# Mutating a nanobody against carbonic anhydrase

The target is carbonic anhydrase from Candidatus Ryanbacteria.

Target sequence: MNPDASLIKFNKAEFLSGKQIIALETAKDHYHADAAVVWCFDDRFSSALSVFLETKQIKRKDLVCIAGGLKTLASPDNENDRTFVLGQILASIALHHTPTVYLMVHSDCGKYGGLQTFGNDENAELRHYQLEAKRAVDFLTANLEASIKIEPVFVDFTGVWKI

Starting nanobody, numbered sequentially along the chain: QVQLQESGGGLVQAGGSLRLSCAASGSISGAVAVDWDRQAPGKQRELVATILIKGWITYADSVKGRFTISRDNAKNTVYLQMNSLKPEDTAVYYCNARLVTPEEGFRNYWGQGTQVTVSS

The two are predicted to dock like this:
């Protein structure tokens, strides 16, 4: 293009041995997020996430997809994990001006030991999740600005529920 | 860049008390977390206490009821009041601040540590 350009230029094809596996154009623009979303990585509920986001009209999200969803904020295995997830949410707010945080827990979650740990009693599992959701909300309420909306949800095999 | 400096360590008999200070060269009021960690010789670093951005506090089970973390934002200082000390509390104590800012993203700052020795 310009024969006068003599500057050494970073060339991804030379650096990476010409191994572009997929060509895809992605916009460089920064964004404001509509929500930060703490979701479980259980793939049985990835479609529920997509439907939930569309129904709530969330076009841009910052996703924290981890085993157990909201469990890490409610009853972490260690306190460093809780602080790490809080840091992700605070980064979403600071970098992308996020106004809302969604927190998810789901039926038969392996991080909670699965339904079998509750004696295969769905009511016992849900009652525990109500307490866990309250714990996660209380934690975030104590650590986020009051203007941030926090909404927990429960996901089972029939849909998404307010909890 | 924020620098952290611990102070207040020393030699104390079992049952005694010490108050550690972690002084920051700049504001840490917006830090996601300020932690006190400790490391005994030959052991891995262990989380002792945490104070989060709006004052939520957690403690390791081994120190609950004996240690108290607090923060003075006006002085950019975090404290660890250590009571009823045991020989098992002997370690180098470090403070750590974890920050998120739009300009710098995630930043993690450590102090140099202060020695606490509890004699039996």
């Amino acid at each position: 293009m310009n024969p006068d350009a003599s500057l050494i230029k970073f060339n991804k094809a030379e650096f990476l041995s010409g191994k572009q596996i997929i060509a895809l154009e992605t916009a460089k623009d920064h964004y404001h997020a509509d929500a930060a979303v703490v979701w479980c990585f259980d793939d049985r509920f990835s479609s529920a996430l997509s439907v939930f986001l569309e129904t709530k009209q969330i076009k841009r999200k910052d996703l924290v997809c981890i085993a157990g969803g909201l469990k890490t904020l409610a009853s972490p295995d260690n306190e460093n994990d809780r602080t790490f997830v809080l840091g992700q949410i605070l980064a979403s707010i600071a970098l992308h001006h996020t106004p809302t945080v969604y927190l998810m827990v789901h039926s038969d979650c392996g991080k909670y030991g699965g339904l079998q740990t509750f004696g295969n009693d769905e009511n016992a599992e849900l009652r525990h999740y109500q307490l866990e959701a309250k714990r996660a909300v209380d934690f975030l309420t104590a650590n986020l600005e009051a203007s941030i909306k926090i909404e927990p949800v429960f996901v089972d095999f029939t849909g998404v529920w307010k909890i | 860049q924020v620098q952290l400096q611990e102070s207040g360590g020393g030699l104390v008999q079992a049952g005694g008390s010490l108050r550690l200070s972690c002084a920051a060269s700049g504001s840490i009021s917006g830090a996601v977390a300020v932690d006190w960690d400790r490391q005994a010789p030959g052991k891995q670093r262990e989380l002792v206490a945490t104070i989060l951005i709006k004052g939520w506090i957690t403690y390791a089970d081994s120190v609950k009821g004996r240690f108290t973390i607090s923060r003075d934002n006006a002085k950019n200082t975090v404290y660890l009041q250590m009571n009823s000390l045991k020989p098992e509390d002997t370690a180098v104590y470090y403070c750590n601040a974890r920050l998120v800012t739009p300009e710098e993203g995630f930043r993690n700052y450590w102090g140099q540590g202060t020695q606490v020795t509890v004699s039996s």

Every structure here is a computed model, and every binding outcome is a prediction rather than a measurement.

## Val100→Trp

Q: Val100, in the binder's CDR3 loop, rests against target Ala91. What happens with the much larger tryptophan there?

A: Predicted binding is far weaker, so the starting design remains the incumbent. The variant cannot be placed reliably on the target, perhaps because this version of the interface does not accommodate the ring.

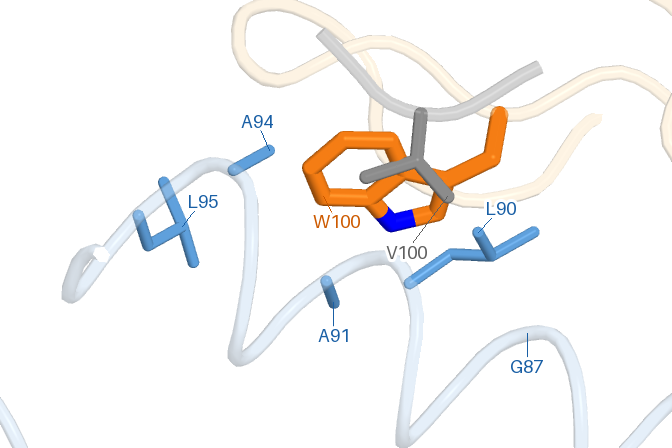
Val100→Trp, with the old side chain gray, the new one orange, and target Gly87, Leu90, Ala91, Ala94 and Leu95 blue. Here and below, any dashes link polar atoms that lie close in one sampled model; a bond that most other predictions lack is treated as absent in the text.

## Leu52→Gln/Arg98→Ser

Q: The binder's Leu52, in CDR2, touches target Thr83, Phe139 and Asn143, while its Arg98, in CDR3, meets Thr83. How do glutamine and serine compare?

A: This variant scores far below the incumbent and has no dependable modeled position. Losing leucine's hydrophobic contact with target Phe139 may matter, but the two mutations cannot be separated.

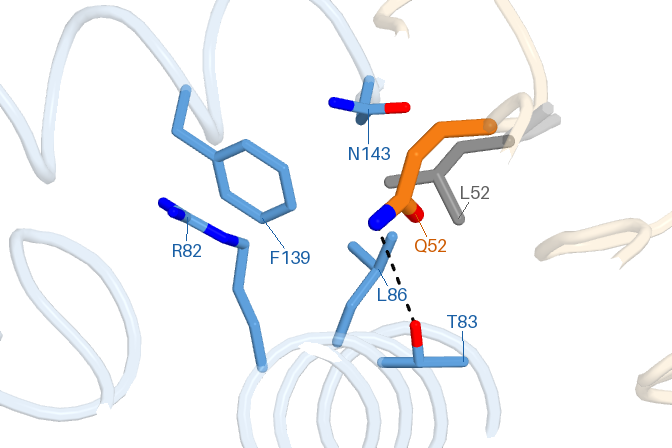
Leu52→Gln, shown with target Arg82, Thr83, Leu86, Phe139 and Asn143.

## Phe106→Gln

Q: Phe106 in the binder's CDR3 lies against target Ala91. What does trading its aromatic ring for a polar amide do?

A: The variant is expected to be a much weaker binder. Its placement is uncertain, but glutamine is plausibly a poorer partner for alanine's nonpolar methyl group.

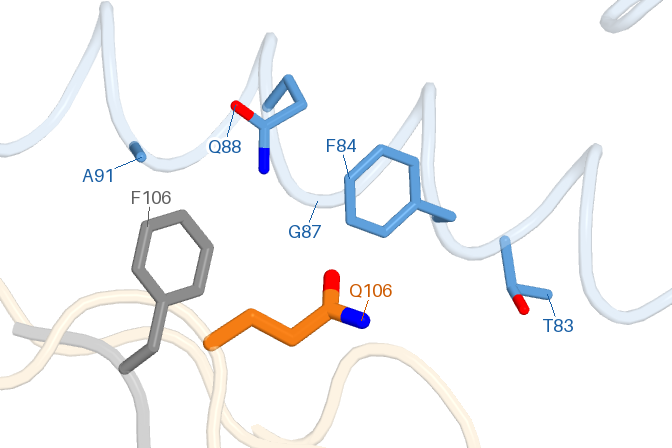
Phe106→Gln beside target Thr83, Phe84, Gly87, Gln88 and Ala91.

## Leu52→Tyr

Q: Binder Leu52 sits among target Thr83, Phe139 and Asn143. What if it becomes tyrosine, a ring tipped with a hydroxyl?

A: Predicted binding is far stronger, and this variant becomes the incumbent. Tyr52 hydrogen-bonds to target Glu79 and Thr83 while pressing against Leu86 and Phe139. Tyrosine probably suits this patch because it serves both its polar and hydrophobic parts.

Elsewhere, the binder's Thr58 gains a hydrogen bond to target Glu79, its framework Leu47 reaches that same glutamate, and its Trp56 meets target Asp138.

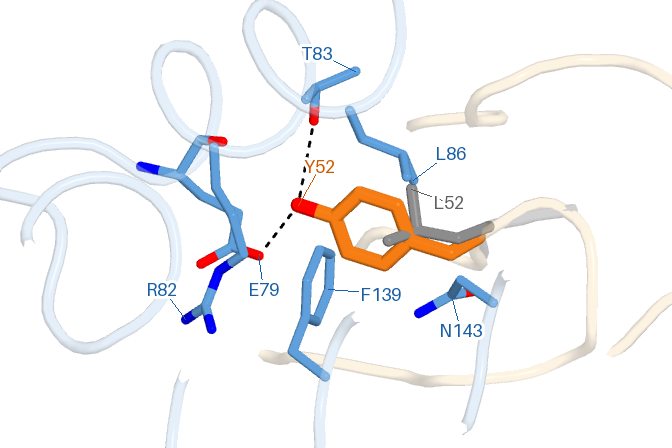
Leu52→Tyr among target Glu79, Arg82, Thr83, Leu86, Phe139 and Asn143.

## Tyr52→Phe

Q: Binder Tyr52 hydrogen-bonds to target Glu79 and Thr83 and touches Leu86 and Phe139. How does phenylalanine, the same ring without the hydroxyl, fare?

A: It scores far below the incumbent. Phe52 still contacts target Thr83, Leu86 and Phe139, and adds Arg82, but the hydrogen bonds from this position disappear. Since the side chains differ only by the hydroxyl, those bonds likely supply much of tyrosine's advantage.

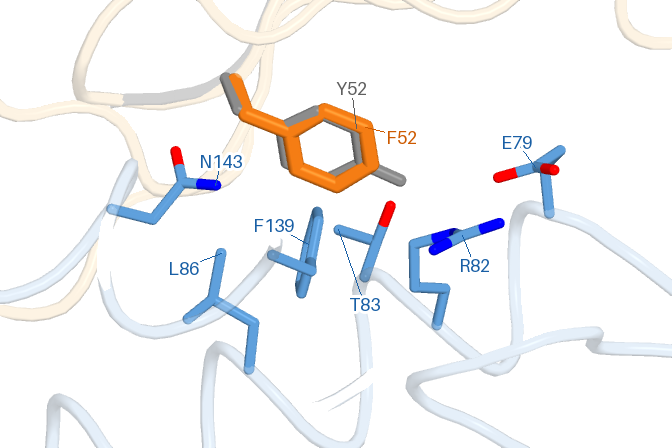
Tyr52→Phe with target Glu79, Arg82, Thr83, Leu86 and Phe139.

## Ile53→His/Pro102→Val

Q: The binder's Ile53, in CDR2, contacts target Leu90 and Asn143, and its Pro102, in CDR3, touches target Ala94. What follows from histidine and valine in their places?

A: Predicted binding is much weaker, and the model yields no trustworthy complex. Histidine may be too polar beside target Leu90, or removing proline may loosen the loop. Either mutation, or both, could be responsible.

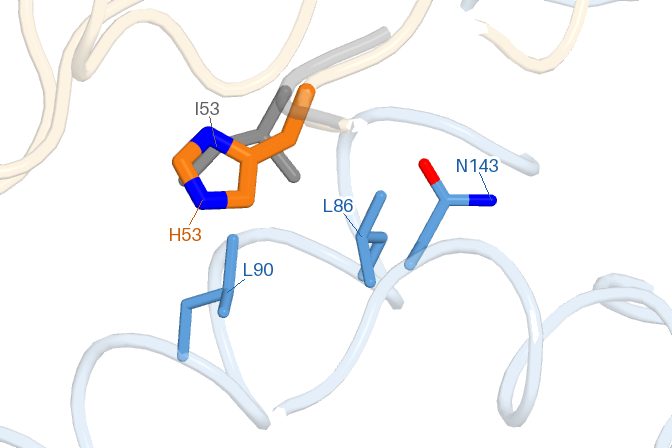
Ile53→His near target Leu86, Leu90 and Asn143.

## Phe106→Asn

Q: Binder Phe106 still leans on target Ala91. With Tyr52 in place, what is the effect of a small, polar asparagine?

A: This variant is expected to be a far weaker binder. Asn106 loses target Ala91 and only grazes Phe84 and Gln88. Together with the glutamine result, this suggests that the position needs a large nonpolar surface against the target helix.

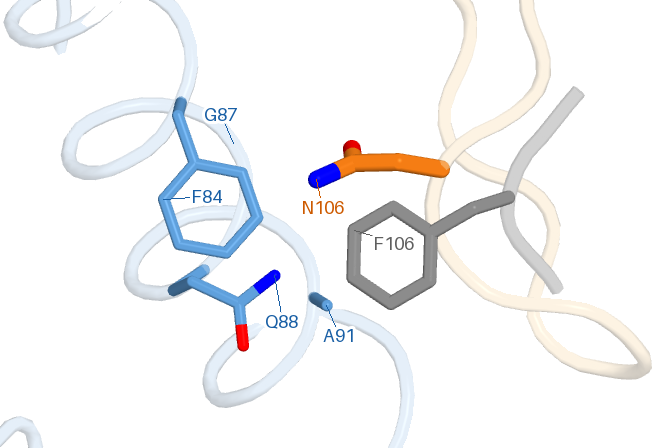
Phe106→Asn alongside target Phe84, Gly87, Gln88 and Ala91.

## Trp56→Tyr/Arg98→His

Q: Binder Trp56, in CDR2, covers target Asp138, Phe139 and Ala142. Binder Arg98 now hydrogen-bonds to target Asn80 as well as touching Thr83. What do tyrosine and histidine change?

A: Predicted binding is about the same, and the incumbent stays. Of those target contacts, Tyr56 keeps only Phe139 and His98 only Thr83. Binder Val100 shifts from target Leu90 to Gly87, and binder Phe106 leaves Ala91. These sparser contacts do not explain the even result.

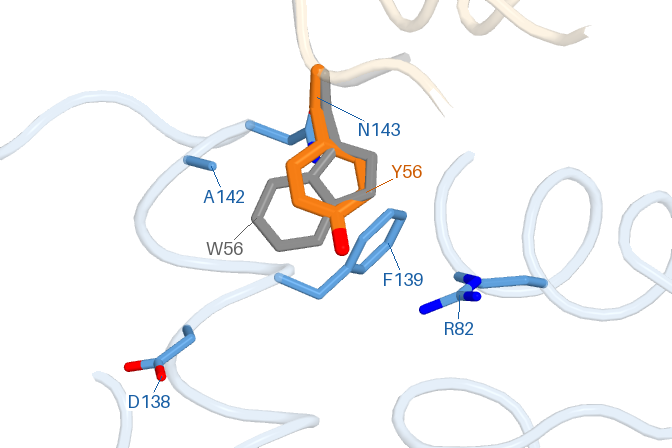
Trp56→Tyr with target Arg82, Asp138, Phe139, Ala142 and Asn143.

## Arg98→Tyr

Q: What if binder Arg98 alone, with its hydrogen bond to target Asn80 and its contact with Thr83, becomes tyrosine?

A: The variant scores above the incumbent and replaces it, carrying Tyr52 and Tyr98 forward. Tyr98 merely brushes target Thr83, Phe84 and Gly87, so its own contacts hardly account for the gain. CDR3 may settle differently, since the binder's Pro102 reaches target Leu95 and its Val100 moves from target Leu90 to Gly87.

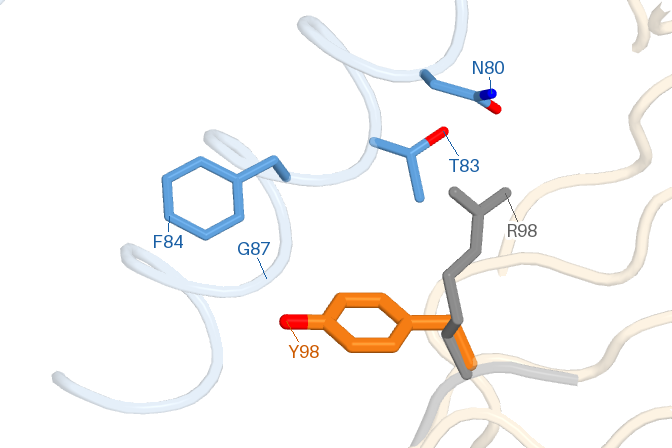
Arg98→Tyr beside target Asn80, Thr83, Phe84 and Gly87.

## Tyr98→His/Val100→Trp

Q: Binder Tyr98 skims target Thr83, Phe84 and Gly87, while binder Val100 rests on Gly87 and Ala91. How do histidine at 98 and tryptophan at 100 fare together?

A: Predicted binding is stronger, and both mutations join Tyr52 in the new incumbent. His98 sits against target Thr83, and Trp100 spreads across Ala91, Ala94 and Leu95. Binder Ala33 and Phe106 gain target Thr83 and Gly87 respectively, while binder Pro102 gives up Leu95.

Covering this hydrophobic stretch plausibly helps, though neither mutation can take the credit alone. Val100→Trp scores far below the starting design when made by itself, so its effect appears to depend on position 52, position 98 or both.

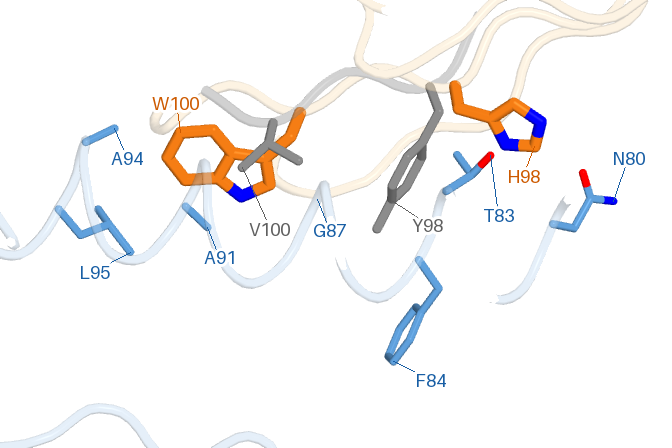
Tyr98→His/Val100→Trp with target Asn80, Thr83, Phe84, Gly87, Ala91, Ala94 and Leu95.

## Tyr52→Ser/Trp100→Ile

Q: Binder Tyr52 bonds to target Glu79 and Thr83 and contacts Arg82, Leu86 and Phe139. Binder Trp100 spans target Ala91, Ala94 and Leu95. What happens with the smaller serine and isoleucine?

A: The pair scores far below the incumbent. Ser52 hydrogen-bonds to target Asn143 but loses tyrosine's partners, and Ile100 touches target Gly87, Leu90 and Ala91 without reaching Ala94 or Leu95. A hydroxyl at 52 may need tyrosine's reach, although either mutation could drive the drop.

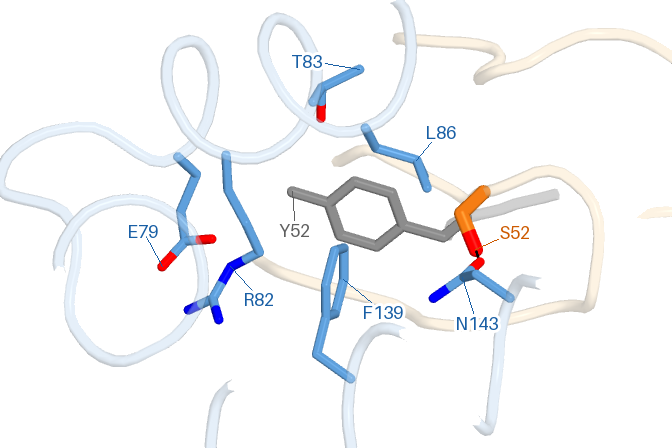
Tyr52→Ser among target Glu79, Thr83, Leu86, Phe139 and Asn143.

## Ile53→Leu/His98→Phe

Q: Binder Ile53 meets target Leu90 and Asn143, and binder His98 meets Thr83. How do the similarly sized leucine and phenylalanine compare?

A: The result is expected to be a much weaker binder. Phe98 keeps target Thr83, but Leu53 loses Leu90 and scarcely reaches Asn143. Binder Tyr52 and Lys54 also lose backbone-mediated hydrogen bonds with target Glu79 and Asn143, respectively. Isoleucine's branching may help seat CDR2, though a cost from Phe98 cannot be excluded.

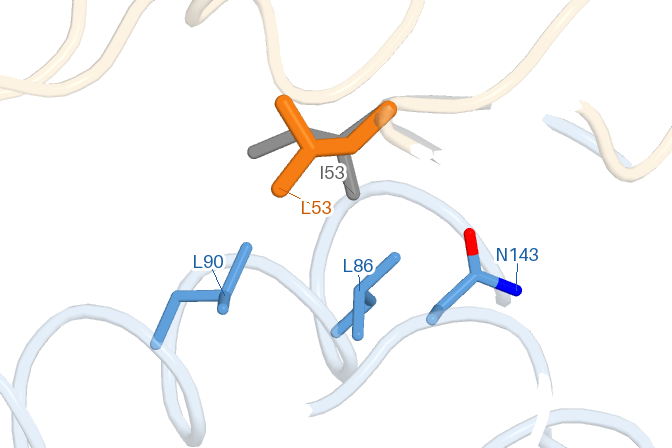
Ile53→Leu next to target Leu86, Leu90 and Asn143.

## Tyr52→Asp/Phe106→Met

Q: Binder Tyr52 bonds to target Glu79 and Thr83, and binder Phe106 now lies on Gly87 and Gln88. What comes of aspartate at 52 and methionine at 106?

A: Predicted binding is far weaker, with no reliable bound arrangement. Aspartate could repel target Glu79, and flexible methionine may substitute poorly for a flat ring, but their separate effects are unknown.

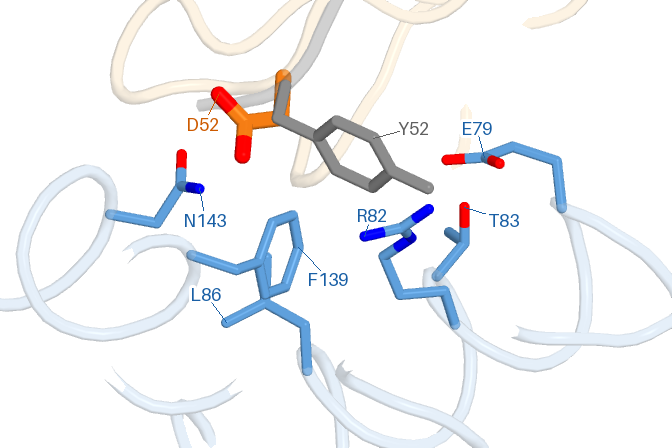
Tyr52→Asp, with the variant overlaid on the earlier design's pose, near target Glu79, Arg82, Thr83, Leu86 and Phe139.

## Tyr52→Leu

Q: Binder Tyr52 links target Glu79 and Thr83 with Arg82, Leu86 and Phe139. With His98 and Trp100 in the binder, what does restoring the original leucine do?

A: The reversion scores far below the incumbent, and its position on the target is unresolved. Leucine's side chain cannot hydrogen-bond, and the altered CDR3 apparently does not compensate.

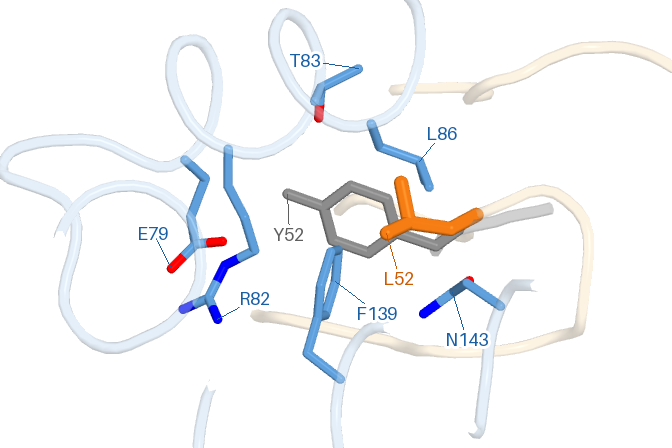
Tyr52→Leu with target Glu79, Arg82, Thr83, Leu86 and Phe139.

## Ala33→Ser/Tyr52→Leu

Q: Ala33, in the binder's CDR1, touches target Thr83, a hydrogen-bond partner of binder Tyr52. What if serine adds a hydroxyl at 33 while leucine takes position 52?

A: Predicted binding is again much weaker, and the incumbent stands. No convincing complex emerges. Tyr52→Leu alone is enough for such a drop, and serine shows no sign of rescuing it.

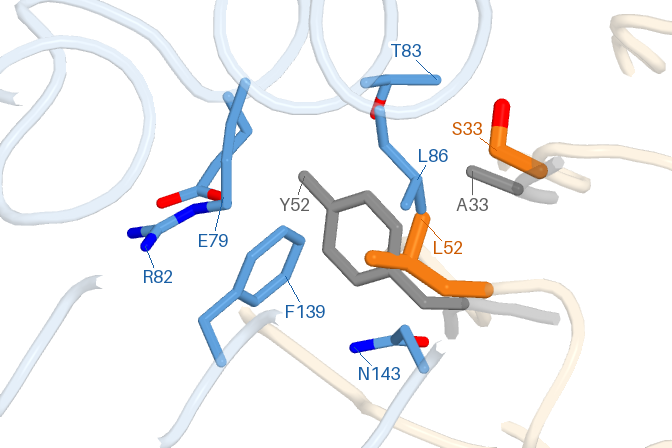
Ala33→Ser/Tyr52→Leu near target Glu79, Arg82, Thr83, Leu86 and Phe139.

## The final design: Leu52→Tyr/Arg98→His/Val100→Trp

The last incumbent is the best design overall and is expected to be a far stronger binder than the starting nanobody.

Final sequence: QVQLQESGGGLVQAGGSLRLSCAASGSISGAVAVDWDRQAPGKQRELVATIYIKGWITYADSVKGRFTISRDNAKNTVYLQMNSLKPEDTAVYYCNAHLWTPEEGFRNYWGQGTQVTVSS

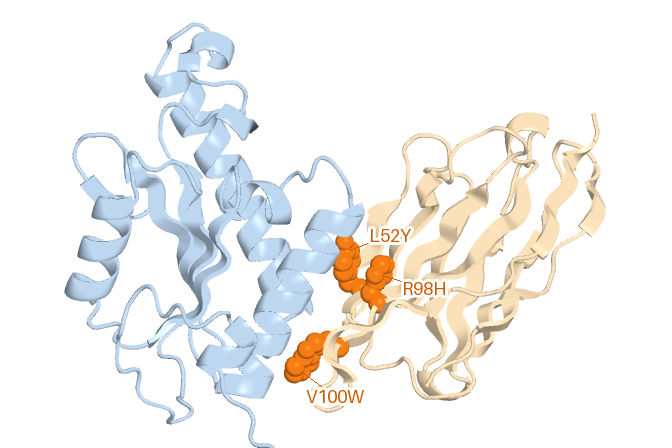
The whole final complex, with the target pale blue, the binder pale orange, and side chains that differ from the start as orange spheres.

## What this target wants from a binder

On this mostly helical surface, the predictions most clearly favor tyrosine at binder position 52, with its ring against target Leu86 and Phe139 and hydrogen bonds to Glu79 and Thr83. Around it, the binder's Thr58 bonds to target Glu79, its Lys54 forms a salt bridge with target Glu145, and its hydrophobic Val32 and Ile53 meet target Leu90. An aromatic residue at 56 covers target Phe139. None of these supporting positions is tested alone.

In CDR3, the predictions favor phenylalanine at 106 and, alongside Tyr52 and His98, tryptophan at 100 over target Ala91, Ala94 and Leu95. Position 98 appears more permissive and does not need arginine's charge.

The models argue against removing the hydroxyl or ring at 52, placing polar amides at 106, and adding Trp100 alone to the starting design. Replacing Ile53 also calls for caution, although that evidence comes only from paired mutations.